Side-chain replacements in a nanobody modelled against a YokE-like PH domain-containing protein

The target was a YokE-like PH domain-containing protein from Macrococcus.

Target sequence: MGQFRKISSEELFPTEQLGPEIEGTVLFPTPNGMSELQGAYIATSERLFMNVDMGERVYERVVGMHEIHGAASEEDTLTITFDIGPIKMVNLNIEDLRVFTDFLQSYIK

Starting nanobody, numbered sequentially along the chain: QLQLVESGGGLVQAGGSMRLSCAASGTINQMYMGWHRQAPGKQRELVAHISLGVTDYDDSVKGRFTISRDNTKNTVYLQMNSLKVEDTAVYYCAALDPFDWFTFPDDEFYWGQGTQVTVSS

Modelled complex:
């Protein structure tokens, strides 16, 4: 988790619990084809913080757990499904993937 | 910026076929593209989408409609077969750049102005 930001306790809602983090390669479509970008996700009991290094800077998208339609893992791949469709993170540590996926699934309805 | 123009709608008899086109003003490579429809008095609903080599369809059109994309023409198609009267609606093309979704959460979709499809019995 070296180069991506951390969440401080001041950023959490009063009832929000900090959860696991995971780091890997995000498969991201671009006009020039599929790009492999380094990223890190941090889950909480209420939100998912997605950080992706897109070259010129790291971008962050924060979504509520209610905006996530599904989370699944296969081998070293995490697939999270949003309104726009699936986004994959690959080359993941298997233990981290299991912990992260289980956490997401416990809060997604 | 990106503009979408639907065409190919019109009047068709039940059981017939029709192909809709959505011409984009720019590159649609690797964009999430979709077709939505709005019948009179109903809410707009997703009909089909294509993203990253994956297609998905509403259950009501599965097996009858096919979404496809020609990136060299910046065009998305909806082939509609075995049309039914309940398919009558204005069909809208939608596009979303995953990068824009990720970086600009308030500006999620580009929409066309729609094309009318009327299926007569």

All structures and binding outcomes described here were predicted by computation, and none came from an experiment.

The first variant carried W101F in the binder's CDR3, where the tryptophan lay against target R61, F82, I84 and I87 and hydrogen-bonded to R61 through its backbone. It ranked lower than the starting design, which remained the reference, the best design so far and the basis for the next variant. No reliable binding arrangement emerged, suggesting that the smaller ring could not fill this largely hydrophobic site.

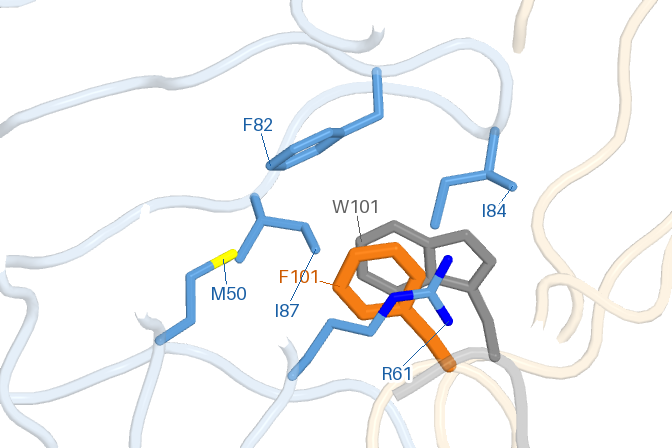
W101F is shown with the old side chain in gray, the new one in orange, and target M50, R61, F82, I84 and I87 in blue. In every panel, a dashed line is a polar contact in that particular model; the text counts only contacts that most of the models share.

S51W replaced a CDR2 serine that only grazed target I84 and P86. Predicted binding was reduced, and the serine was kept. The nanobody could not be placed with confidence, possibly because there was too little room for an indole beside this target loop.

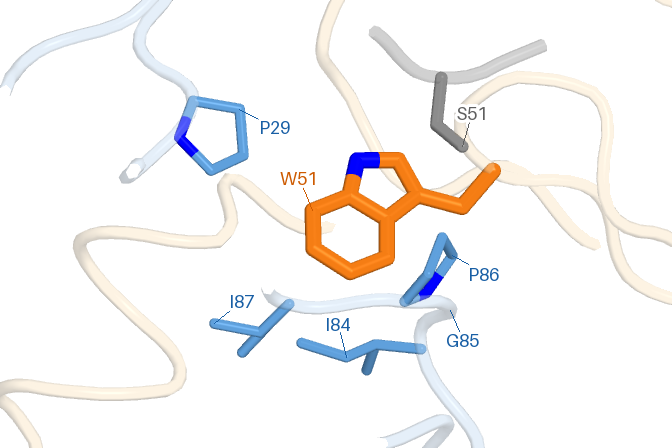
S51W is shown with target P29, I84, G85, P86 and I87.

In CDR1, Q30I changed a glutamine that rested against target P29, T30 and G33. The replacement was predicted to be harmless but offered no advantage and was not adopted. Isoleucine contacted target T30 and P31 instead, so one set of loop contacts seemed to substitute for another.

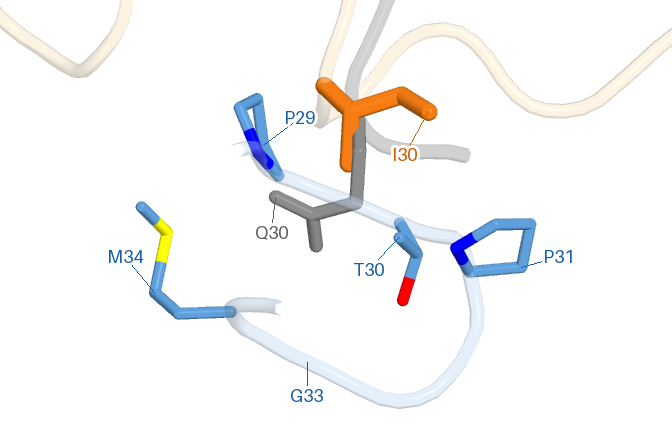
Q30I is shown with target P29, T30, P31, G33 and M34.

F102Y added a hydroxyl to a CDR3 ring surrounded by target F28, M50, V52, M54, Y59, E60 and R61. The variant underperformed in silico and was set aside. It gave no dependable model of the complex, perhaps because this mostly nonpolar pocket lacked the space or a hydrogen-bond partner for the hydroxyl.

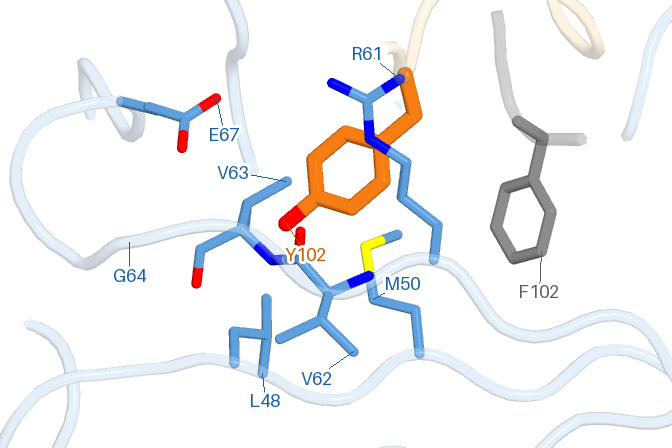
F102Y is overlaid on the reference pose, near target L48, M50, R61 and V63.

F99E put a carboxylate in place of the CDR3 phenylalanine that touched target F28 and M54. It was predicted to be harmful and was not retained. The binding geometry became uncertain, as might be expected when a charged group that favors water faces aromatic and methionine side chains.

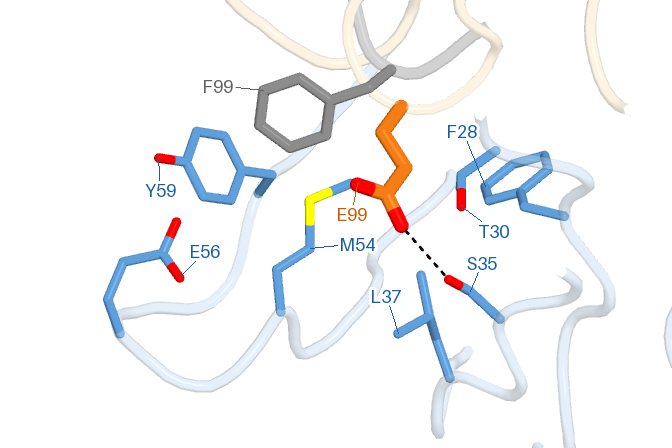
F99E is shown with target F28, M54, E56 and Y59.

F99G removed the same side chain altogether, and with it the ring that met target F28 and M54. This variant ranked lower, leaving the reference unchanged. No convincing complex was obtained, and either the lost hydrophobic surface or a more flexible CDR3 could have been responsible.

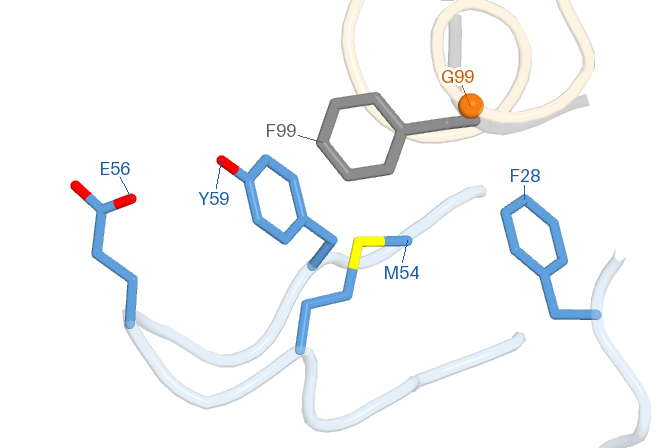
F99G is shown with target F28, M54, E56 and Y59.

W101M substituted a flexible hydrophobic chain for the binder tryptophan that spanned target R61, F82, I84 and I87. Predicted binding was reduced, so the tryptophan stayed. As with phenylalanine, no trustworthy placement was found, which implied that the site needed the breadth of the indole as well as its nonpolar character.

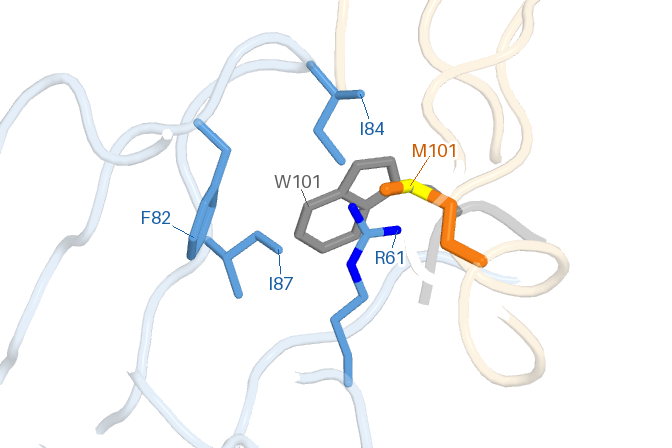
W101M is overlaid on the reference pose, near target R61, F82, I84 and I87.

T103W enlarged a CDR3 threonine that sat against target M54 and Y59. The variant underperformed the reference in silico and was dropped. Its position on the target was poorly defined. The bulky ring may have crowded the target strands and disturbed the seating of neighboring binder F102.

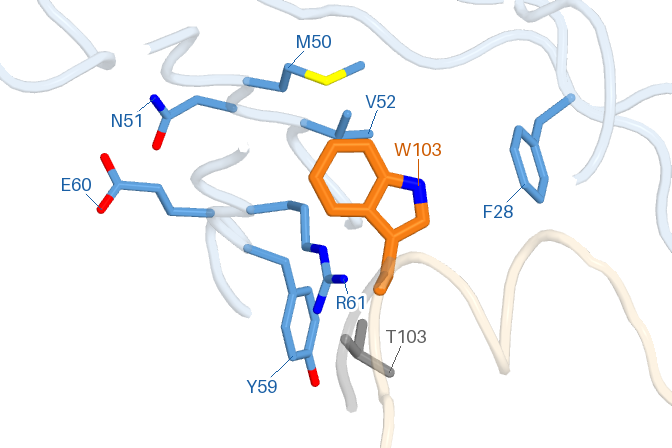
T103W is shown with target F28, M50, V52, Y59 and R61.

F99Y added a hydroxyl to the binder ring that contacted target F28 and M54. Predicted binding was improved, and this variant became the reference. Tyrosine kept both contacts, while binder W101 lost its contact with target I87. These changes did not explain the gain, although tyrosine plausibly preserved the aromatic packing that glutamate and glycine could not provide, while adding a polar tip.

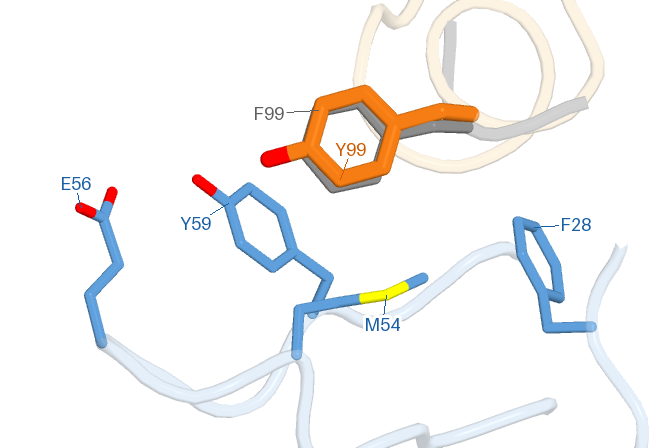
F99Y is shown with target F28, M54, E56 and Y59.

T103Q lengthened the binder threonine, which in the new reference leaned only on target Y59. The replacement was predicted to be harmful and was discarded. The complex could not be modelled reliably. Taken with the tryptophan result, this suggested that the position suited a compact side chain better than a longer one, whether polar or aromatic.

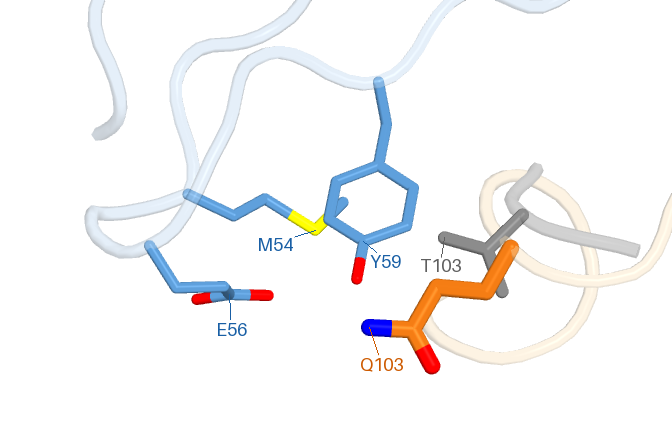
T103Q is shown with target M54, E56 and Y59.

Further along CDR3, D107P replaced an aspartate that had no persistent contact with the target. The variant ranked higher and was carried forward as the reference. Proline only brushed target R61, but the backbone of binder F104 gained a hydrogen bond to that arginine. The benefit was therefore probably indirect, with proline holding the loop in a shape that presented its backbone to the target.

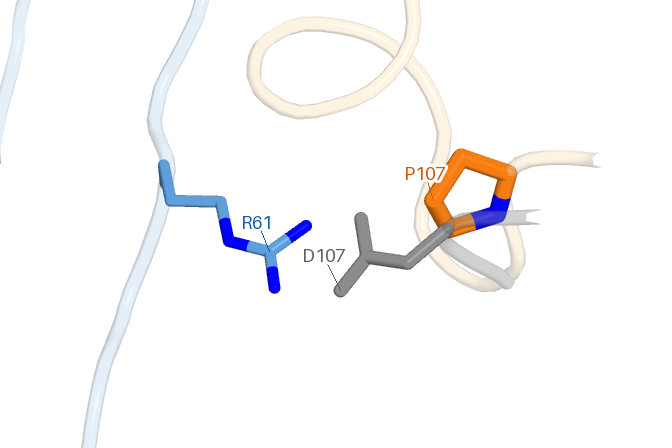
D107P is shown with target R61.

T103W was then made in the reference containing Y99 and P107, where the threonine still lay against target Y59. Predicted binding was greatly reduced, and threonine was again retained. No credible binding arrangement resulted, so the intervening replacements had apparently made no room for a large ring.

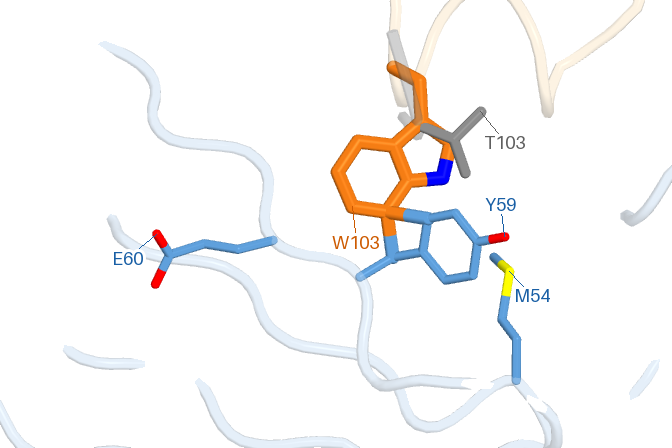
T103W is shown with target M54, Y59 and E60.

In CDR1, Y32R replaced a tyrosine that by this stage rested on target D83 and I84. The variant outperformed the reference in silico by a wide margin and took its place. Arginine formed a hydrogen bond to the backbone of target D83, and binder S51 settled against I84. A long, positively charged donor may have suited this loop with its acidic residue, although the modelled contact was not a salt bridge.

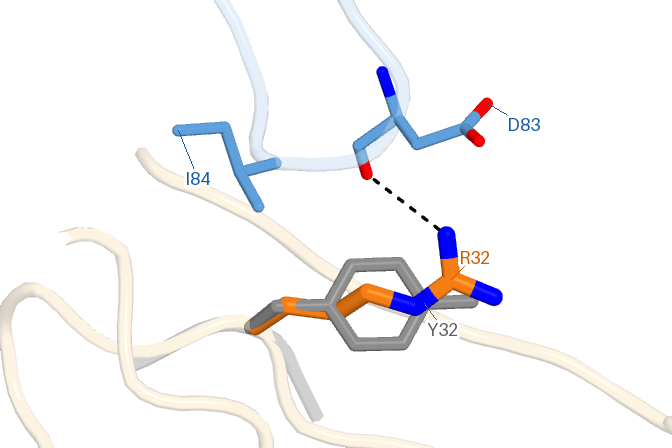
Y32R is shown with target D83 and I84.

N29T altered a CDR1 asparagine that now made only glancing contact with target P31. It ranked lower, and the asparagine was kept. Threonine had no lasting contact with the target, while binder R32 gained contact with target I84 and binder L52 lost contact with target M34. The branched side chain may have changed the shape of CDR1 and shifted the nearby interface.

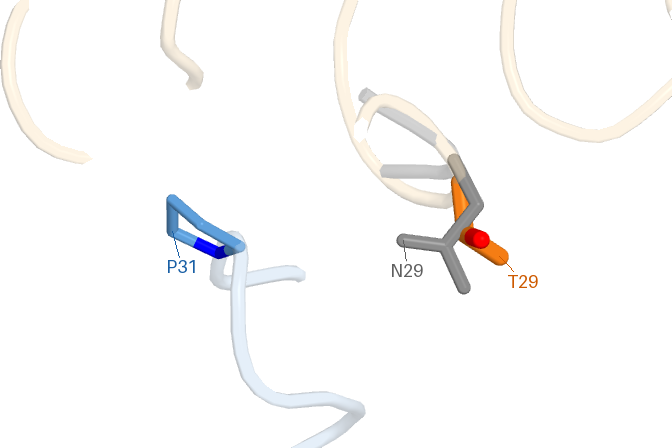
N29T is shown with target P31.

S51G removed the small CDR2 side chain that had come to lie against target I84. The replacement was predicted to be very harmful and was rejected. Glycine scarcely reached I84, and binder L52, L96 and P98 lost their contacts with target M34, I84 and F28, respectively. New contacts of binder R32 with target I84 and binder T103 with target M54 evidently did not compensate. Since tryptophan had also ranked lower, serine seemed to be of a size that supported the interface without crowding it.

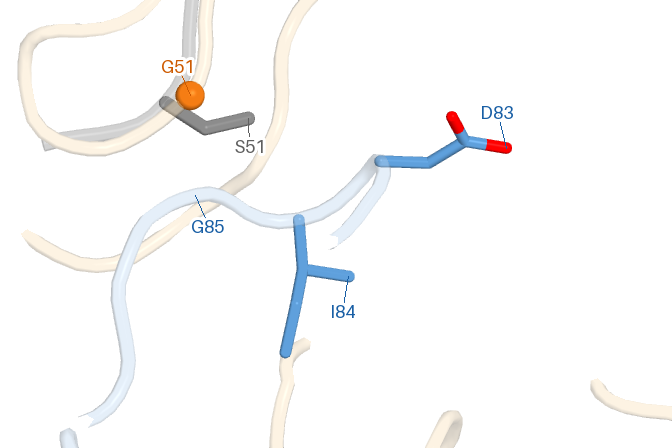
S51G is shown with target D83, I84 and G85.

Y99R replaced the CDR3 tyrosine, which in this reference contacted target M54 and hydrogen-bonded to target Y59. The variant ranked far lower, so tyrosine remained. Arginine only skimmed target F28, P29 and P31. Binder S51, L52 and P98 lost contact with target I84, M34 and F28, respectively, although binder R32 gained contact with I84. Together with the glutamate and glycine variants, this pointed to a need for an aromatic ring at position 99.

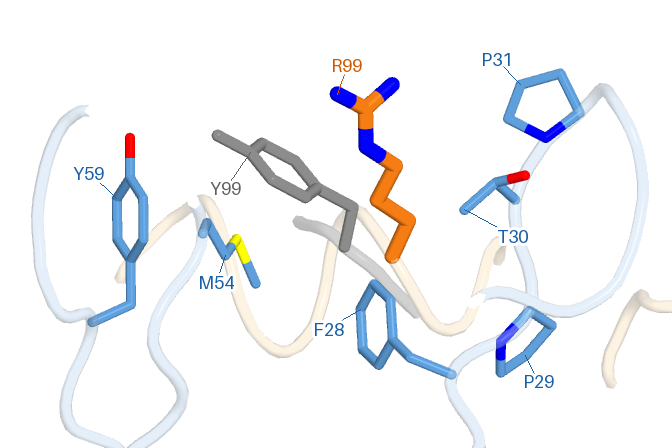
Y99R is shown with target F28, P29, P31, M54 and Y59.

R32H exchanged the binder arginine that hydrogen-bonded to the backbone of target D83 for a histidine. Predicted binding was reduced, and arginine was retained. Histidine kept that hydrogen bond and also lay against target I84, while binder S51 traded its packing against I84 for a hydrogen bond to that residue's backbone. The contacts alone did not account for the decline. Arginine's reach or positive charge may have mattered, since tyrosine is neutral and histidine usually is too.

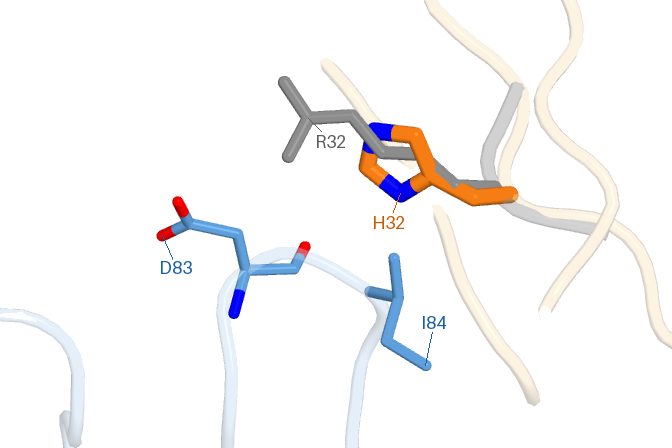
R32H is shown with target D83 and I84.

The best design overall combined F99Y, D107P and Y32R. It ranked far higher than the starting nanobody, and its interface was predicted with confidence.

Final sequence: QLQLVESGGGLVQAGGSMRLSCAASGTINQMRMGWHRQAPGKQRELVAHISLGVTDYDDSVKGRFTISRDNTKNTVYLQMNSLKVEDTAVYYCAALDPYDWFTFPDPEFYWGQGTQVTVSS

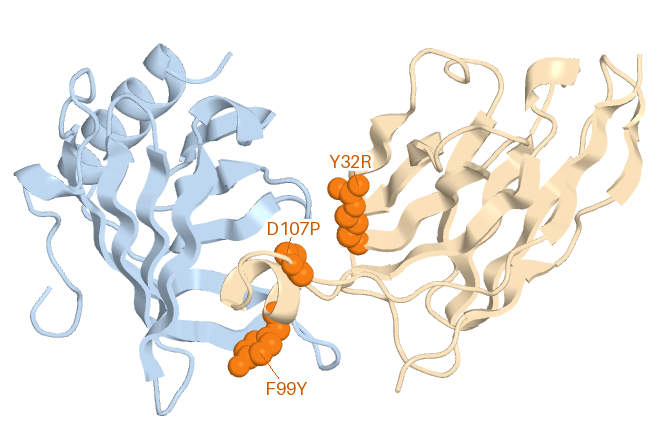
The final complex is shown with the target in pale blue, the binder in pale orange, and the side chains introduced by Y32R, F99Y and D107P as orange spheres.

Overall, the predictions favored a binder that laid aromatic CDR3 side chains across the target's largely hydrophobic strands and adjoining loops. Tryptophan was preferred at binder position 101, against target R61, V63, F82 and I84. Phenylalanine was preferred at 102, in the pocket around target F28, M50, V52 and M54, and tyrosine at 99, beside target M54 and Y59. The models also favored a compact threonine at 103 and a proline at 107, with the backbones of binder W101 and F104 hydrogen-bonded to target R61. At the target's D83 and I84 loop, they favored arginine at binder position 32 and serine at 51. Binder L52, L96 and P98 supplied further nonpolar contacts but were not varied, and position 30 tolerated isoleucine.

The predictions argued against smaller side chains at binder position 101, a hydroxyl on the ring at 102, charged residues or glycine at 99, and longer side chains at 103. They also disfavored both tryptophan and glycine at 51, tyrosine or histidine in place of arginine at 32, and threonine at 29, even though the asparagine there hardly met the target.